# A minibinder against the colicin D immunity protein

The binder covers a surface of helices and loops on a bacterial colicin D immunity protein domain-containing protein, where acidic and aromatic side chains lie close together. All structures and binding outcomes here are computed, not measured.

Target: MTKREQLYYLLEAFKRGEYDIPTFCEAYQDVFYPDIPYDELTHSELAVFDALGEVVARFSPHEDDFKACPGFYRTAKEIEAAIQKASSDLSKQS

Starting 94-residue minibinder: MKKLYELFRRLFLALPKFRKKASPEEREETKELIKPAVEIFEEIEELKKEGELSEEKMEEVFEEYLEKDDFGEKVPKFLRRMKKKNKEKKEKQQ

Predicted starting complex, target first:
């Protein structure tokens, strides 16, 4: 299964309710990093997945993270919104 | 510049990823690394946004932070802990 296929699978699996936010974030980072799949993705696909990856990386379930670095960390609600935006952006590219 | 930027993103994302599931002891031990790491990330991303990012500029940012903090002494300790945790994860999955 290519990284491109895994990224789309994760988006669809999240939509189906198969992943909670912390698990999605971990799985997404494991696929997209460290070896970003530049050769498998179009420029517009890469822009979407890279933007989502930055948001996902900033997810934290810990309140002390938000206190230590105000404005950097992202909540579960923000991750969910970013996933929905990424799915929407990808559907518009066809 | 692509290799250096990719290496930067790999190292930057490893710390918050490790801390998401870390024990209270591990979170306390890495607490001093997270704020400088976030500051480096934000500075590099701002340079990229402004079109000013280069290999020389990235090296200047890293050198500045290595000189100001105990960052260079604590990063190897963090990497050893992350490597050990990943090894334990693989053993559980067998």
């Amino acid at each position: 299964m290519t990284k491109r296929e895994q990224l789309y699978y994760l988006l669809e699996a999240f939509k189906r309710g198969e992943y909670d936010i912390p698990t999605f974030c971990e799985a997404y980072q494991d696929v997209f990093y460290p070896d970003i799949p530049y050769d498998e993705l179009t420029h517009s696909e890469l822009a979407v997945f890279d933007a989502l990856g930055e948001v996902v990386a900033r997810f934290s379930p810990h309140e002390d993270d938000f206190k230590a670095c105000p404005g950097f960390y992202r909540t579960a609600k923000e991750i969910e919104a970013a996933i929905q935006k990424a799915s929407s952006d990808l559907s518009k590219q066809s | 510049m692509k290799k250096l930027y990719e290496l930067f993103r790999r190292l930057f994302l490893a710390l918050p990823k490790f801390r998401k599931k870390a024990s209270p002891e591990e979170r306390e031990e890495t607490k001093e690394l997270i704020k400088p790491a976030v500051e480096i990330f934000e500075e590099i991303e701002e340079l990229k946004k402004e079109g000013e990012l280069s290999e020389e500029k990235m090296e200047e940012v890293f050198e500045e932070y290595l000189e100001k903090d105990d960052f260079g002494e604590k990063v190897p300790k963090f990497l050893r802990r992350m490597k050990k945790k990943n090894k334990e994860k693989k053993e559980k999955q067998q």

Each variant is compared with the parent sequence, the best design so far. Changes always refer to the binder.

## Along the first helix

Which binds more strongly, Lys20Arg or the starting design? The variant is predicted to, and becomes the parent. The start has no reliable docking arrangement. Arg20 now hydrogen-bonds to target Gln29 and the backbone of Val56, Ala57 and Phe59, and rests against Phe59 and Pro61. Its branched tip offers more hydrogen-bond donors than lysine's, which probably helps anchor it.

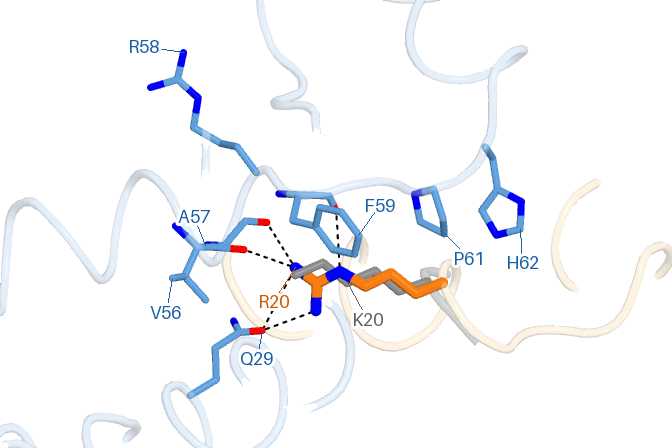
Lys20Arg near target Gln29, Val56, Phe59 and Pro61, with the old side chain gray, the new one orange and target residues blue. Dashes in these pictures mark polar contacts in a single prediction; the text counts only contacts that most of the models share.

If we introduce Leu13Ala+Arg19Pro, should binding improve? No, expect a steep decline, with no dependable complex. Leu13 lies against target Tyr33, and Arg19 forms a salt bridge with target Asp65. Alanine shortens the first side chain, while proline removes the second's charge and may distort the helix.

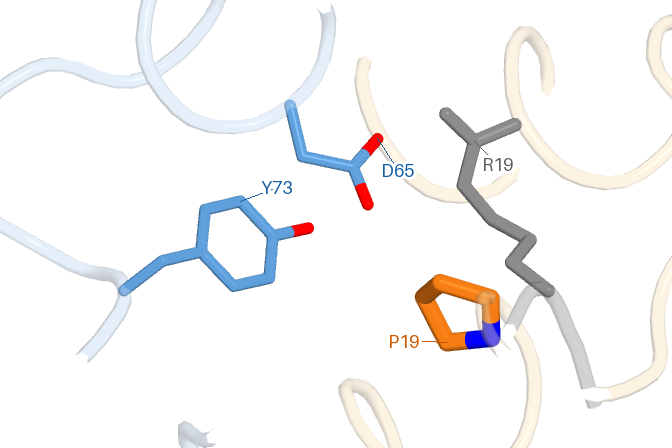
Arg19Pro beside target Asp65 and Tyr73.

Is binding diminished in Leu13Lys+Arg20Asn+Phe41Tyr? Yes, in the prediction, and placement becomes uncertain. Lysine puts a charge at the contact with target Tyr33, and asparagine is probably too short for Arg20's network. On the second helix, Phe41, which touches target Arg58 and Phe72, gains a hydroxyl.

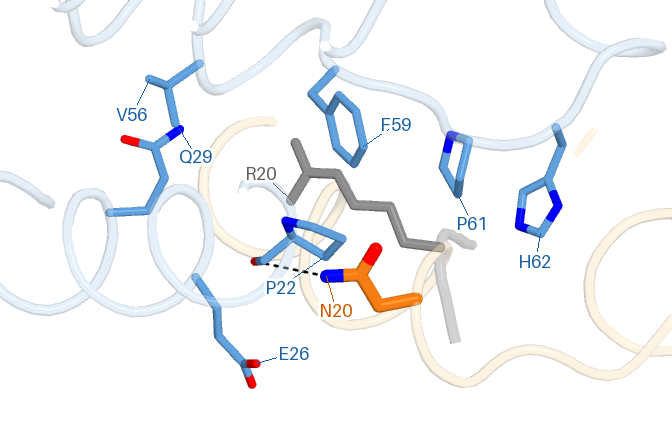
Arg20Asn near target Gln29, Val56, Phe59 and Pro61.

Is Leu13Phe+Lys17Arg an upgrade? Yes, a predicted upgrade, and both changes carry forward. Position 13 trades target Tyr33 for Ala57. Arg17 keeps lysine's bridge to target Asp30, adds one to Glu26 and leans on Gln29. Binder Arg9 also gains bridges to target Asp50 and Glu54, though binder Phe12 leaves target Arg58. Broader charge pairing may explain the gain, but neither change is tested alone.

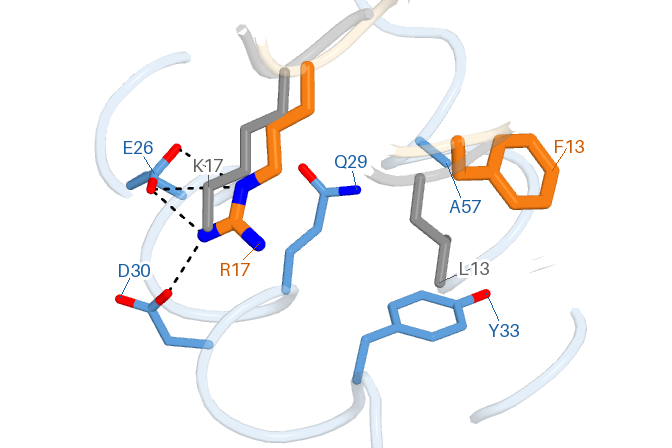
Leu13Phe+Lys17Arg with target Glu26, Gln29, Asp30, Tyr33 and Ala57.

## Across both contact helices

Is Lys31Arg worth pursuing? No, modelled binding is far worse, and the binder finds no reliable position. Lys31, on the second helix, has no lasting target contact, so the contacts do not explain this result.

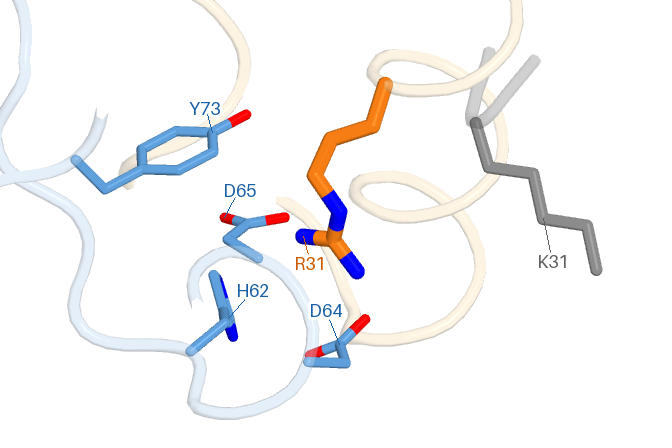
Lys31Arg overlaid on the parent's pose, near target His62, Asp64 and Asp65.

How does Lys2Arg+Arg20Asn+Phe41Met rank against the parent? The parent is predicted to bind much more strongly, and the variant's docking is unresolved. Lys2 touches target Tyr38, and Phe41 touches target Phe72. Losing Arg20's hydrogen bonds is a plausible cause, although the other changes may contribute.

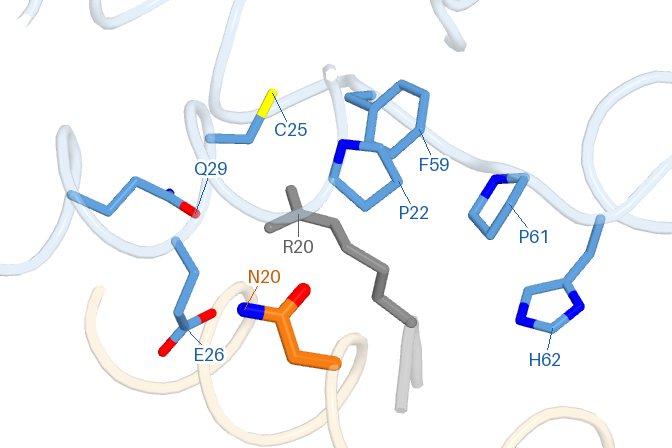
Arg20Asn overlaid on the parent's pose, near target Gln29, Phe59 and Pro61.

Should we expect Glu6Gln+Pro16Tyr+Arg17Leu to improve binding? No, expect a large decline, without a trustworthy complex. Glu6 hydrogen-bonds to target Tyr38, and Pro16 only grazes target Ala57 and Tyr73. Leucine cannot replace Arg17's bridges to target Glu26 and Asp30, and tyrosine may crowd position 16.

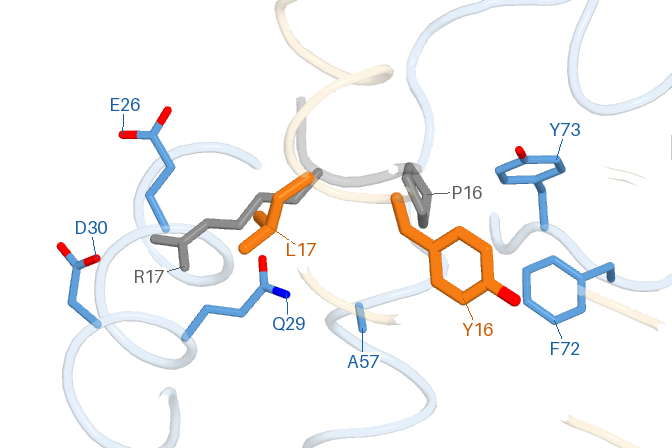
Pro16Tyr+Arg17Leu near target Glu26, Asp30, Ala57 and Tyr73.

Does Phe41Tyr alone diminish binding? No, predicted binding is about the same, and the parent stays. The residue exchanges ring contact with target Phe72 for a hydrogen bond to Glu54, apparently an even trade.

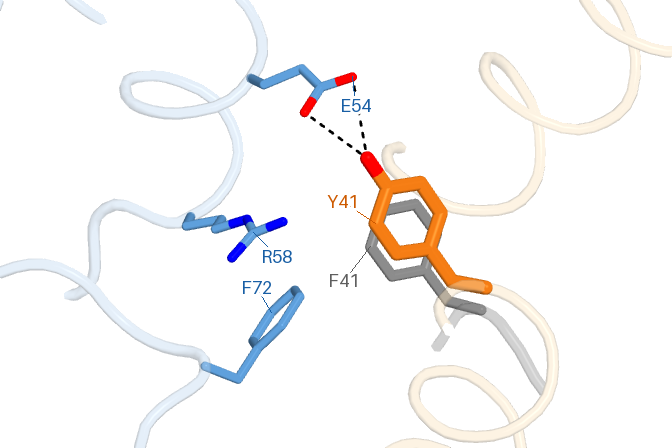
Phe41Tyr with target Glu54, Arg58 and Phe72.

Is Arg10Phe+Arg27Asp+Phe41Val an upgrade? No, it is a major predicted downgrade, with no settled binding mode. Arg10 bonds to the backbone of target Pro34 and pairs with Asp35, neither of which phenylalanine's ring can do. Arg27 bridges target Asp64 and Asp65, which would likely repel aspartate. Valine also offers target Phe72 less surface.

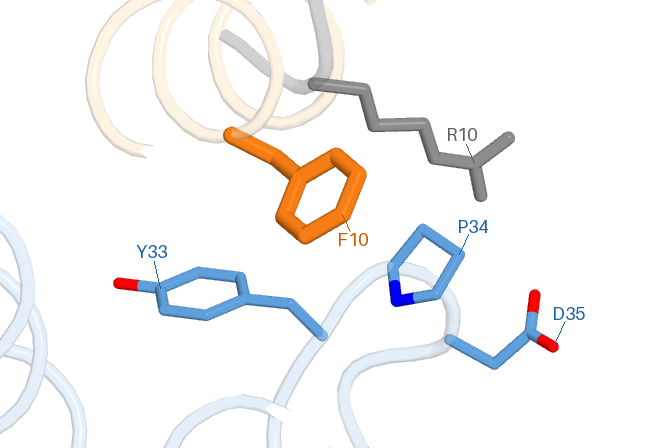
Arg10Phe beside target Tyr33, Pro34 and Asp35.

Does Glu6Trp+Phe12Trp+Arg19Tyr merit pursuit? No, computed binding is much weaker and the arrangement unclear. Larger rings replace Glu6 at target Tyr38 and Phe12 at target Phe72, while tyrosine removes the charge facing target Asp65. Crowding, the lost salt bridge or both could be responsible.

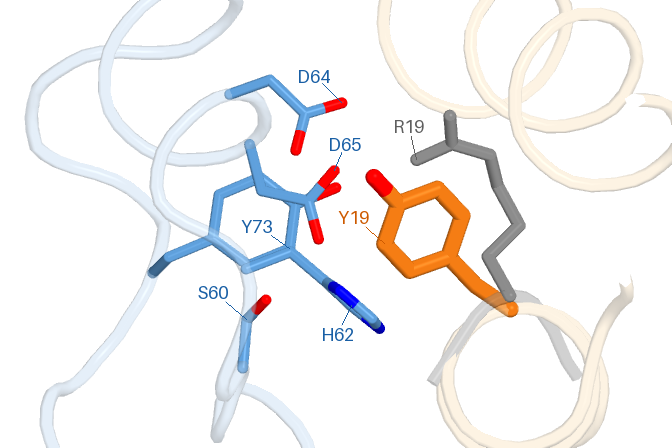
Arg19Tyr overlaid on the parent's pose, near target Asp64, Asp65 and Tyr73.

## Around the acidic patches and the Phe59–His62 loop

Which is stronger, Arg9Lys+Phe41Gly or the parent? The prediction favors the parent. Lys9 holds neither of arginine's bridges to target Asp50 and Glu54, and Gly41 loses target Phe72. Positive charge alone seems insufficient at position 9, though glycine may also loosen the second helix.

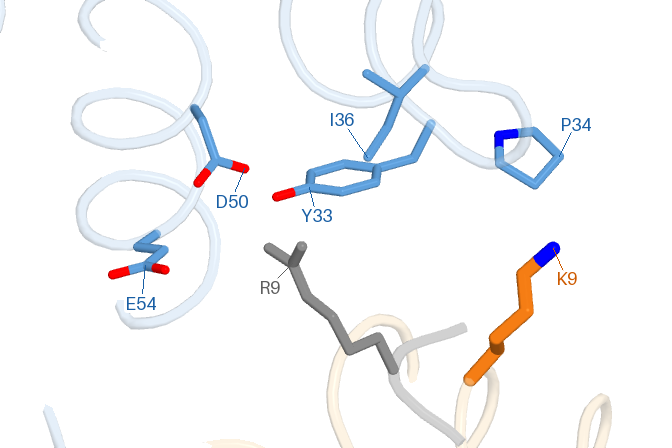
Arg9Lys near target Asp50 and Glu54.

Would Arg17Gln+Arg27Phe+Ile34Ala improve the binder? No, expect a sharp decline, with docking left in doubt. The variant removes the positive charges facing target Glu26 and Asp30 and target Asp64 and Asp65. It also trims Ile34, which rests on target Cys69. Any of these losses could matter.

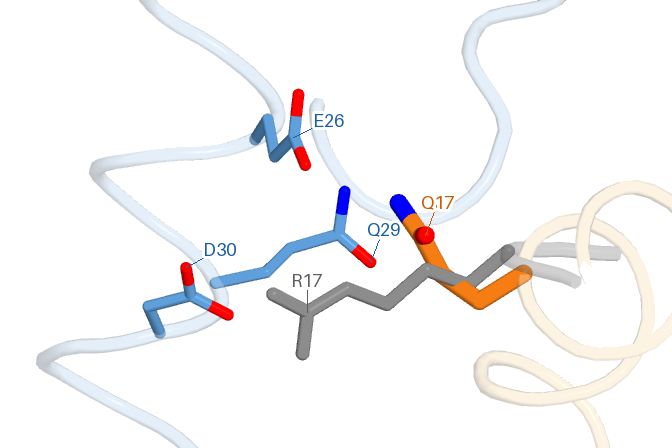
Arg17Gln beside target Glu26, Gln29 and Asp30.

Is binding diminished by Arg20Trp? Yes, modelled binding weakens. Tryptophan still lies against target Phe59 and Pro61 and reaches Pro22, but loses the hydrogen bonds to Gln29 and the Val56 and Phe59 backbone. The binder moves, and its Arg17 loses both salt bridges. Bulk apparently cannot replace arginine's polar network.

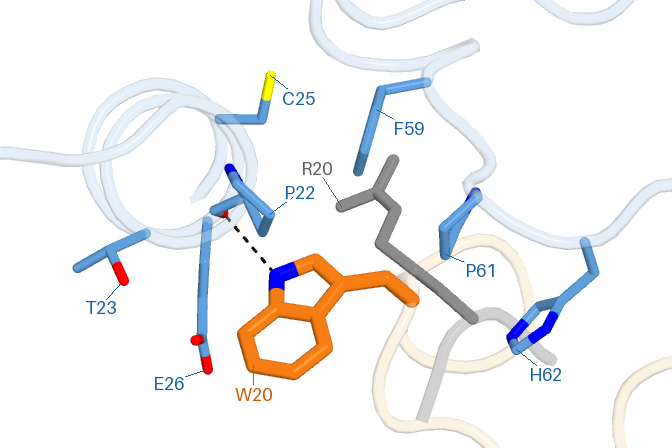
Arg20Trp with target Pro22, Phe59, Pro61 and His62.

Is Arg20Leu+Lys21Gln+Glu45Asp an upgrade? No, it is a severe predicted downgrade, and no convincing complex forms. Leucine's side chain cannot hydrogen-bond, and glutamine gives up Lys21's bridge to target Glu26. Aspartate retains the negative charge that Glu45 places near target Glu54.

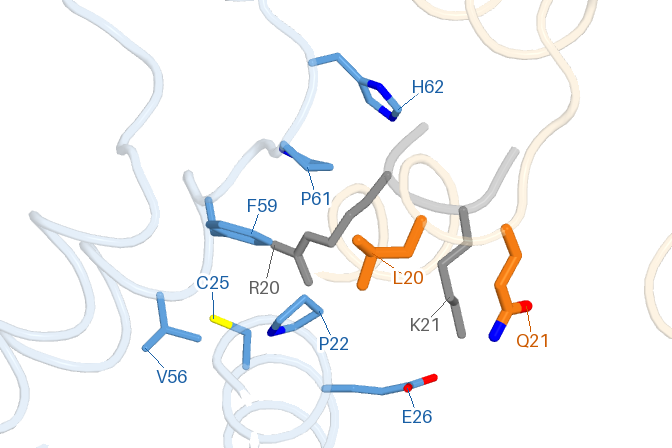
Arg20Leu+Lys21Gln near target Glu26, Val56, Phe59 and Pro61.

## Beside the Phe72–Tyr73 loop and its neighbors

Is Glu6Gln+Pro16Leu+Thr30Leu worth pursuing? Yes, it is predicted to bind far better, and all three changes carry forward. Leu16 nestles against target Phe72 and Tyr73, where proline made only glancing contact. Gln6 loses the hydrogen bond to target Tyr38, and position 30 has no stable contact before or after. Binder Phe13 gains target Tyr33, and binder Arg20 pairs with target Glu26, while binder Arg10 loses its bridge to target Asp35. Leucine's nonpolar fit and helix preference make position 16 the likeliest contributor, but no variant isolates it.

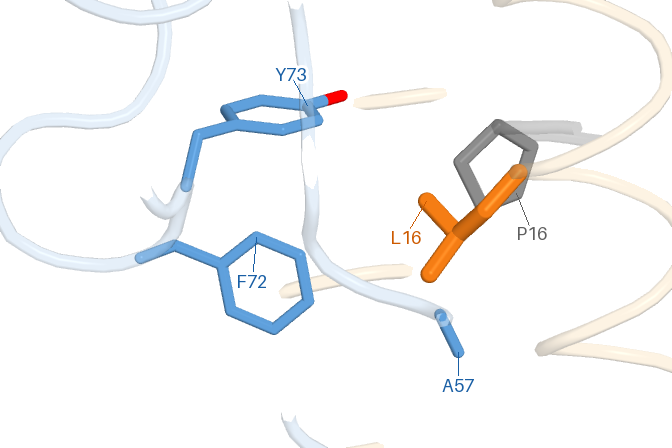
Pro16Leu with target Ala57, Phe72 and Tyr73.

How does Arg9Lys+Lys31Arg+Glu67Asn rank against this parent? The parent appears much stronger in the model. Lys9 keeps target Glu54 but loses Asp50. Arg31 gains a bridge to target Asp64, yet binder Arg27 loses its bonds to target His62 and Asp65, suggesting that the arginines compete here. Position 67, on the third helix, makes no lasting contact either way.

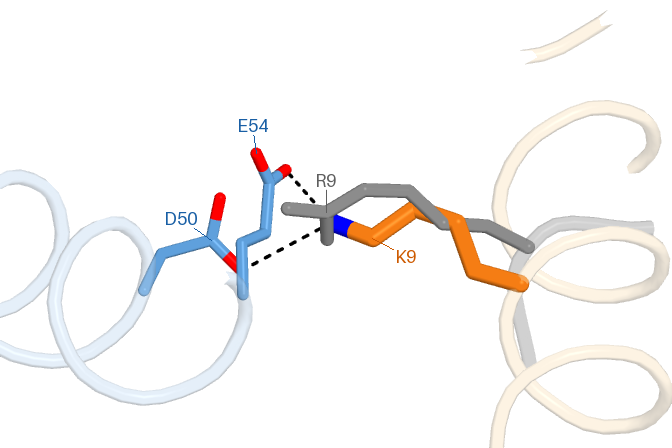
Arg9Lys beside target Asp50 and Glu54.

## What this target wants

The best design combines Glu6Gln+Leu13Phe+Pro16Leu+Lys17Arg+Lys20Arg+Thr30Leu. It has a confidently modelled interface and is predicted to bind far better than the start.

Final sequence: MKKLYQLFRRLFFALLRFRRKASPEEREELKELIKPAVEIFEEIEELKKEGELSEEKMEEVFEEYLEKDDFGEKVPKFLRRMKKKNKEKKEKQQ

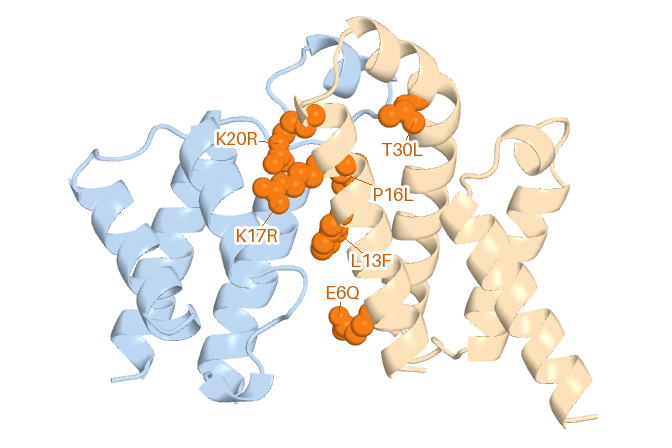
The final complex, with the target pale blue, the binder pale orange and side chains that differ from the start as orange spheres.

The predictions favor a first helix that presents arginines around a nonpolar center. Binder Arg20 has the clearest support, bonding to target Glu26, Gln29 and the Val56 backbone while lying against Phe59 and Pro61. Other positive side chains meet the acidic patches: binder Arg9 at target Asp50 and Glu54, Arg17 at Glu26 and Asp30, Lys21 at Glu26, Arg19 at Asp65, and Arg27 at Asp64 and Asp65.

Between them, the favored design sets binder Phe13 against target Tyr33 and Ala57, and Leu16 against Phe72 and Tyr73. Binder Phe12, Val38 and Phe41 also cover target Phe72, with tyrosine tolerated at 41.

The predictions argue against replacing Arg20, swapping Lys31 for arginine, or shortening, neutralizing or reversing the arginines that face acidic residues. Most of that evidence comes from combined changes, so the overall pattern is firmer than any one position's share in it.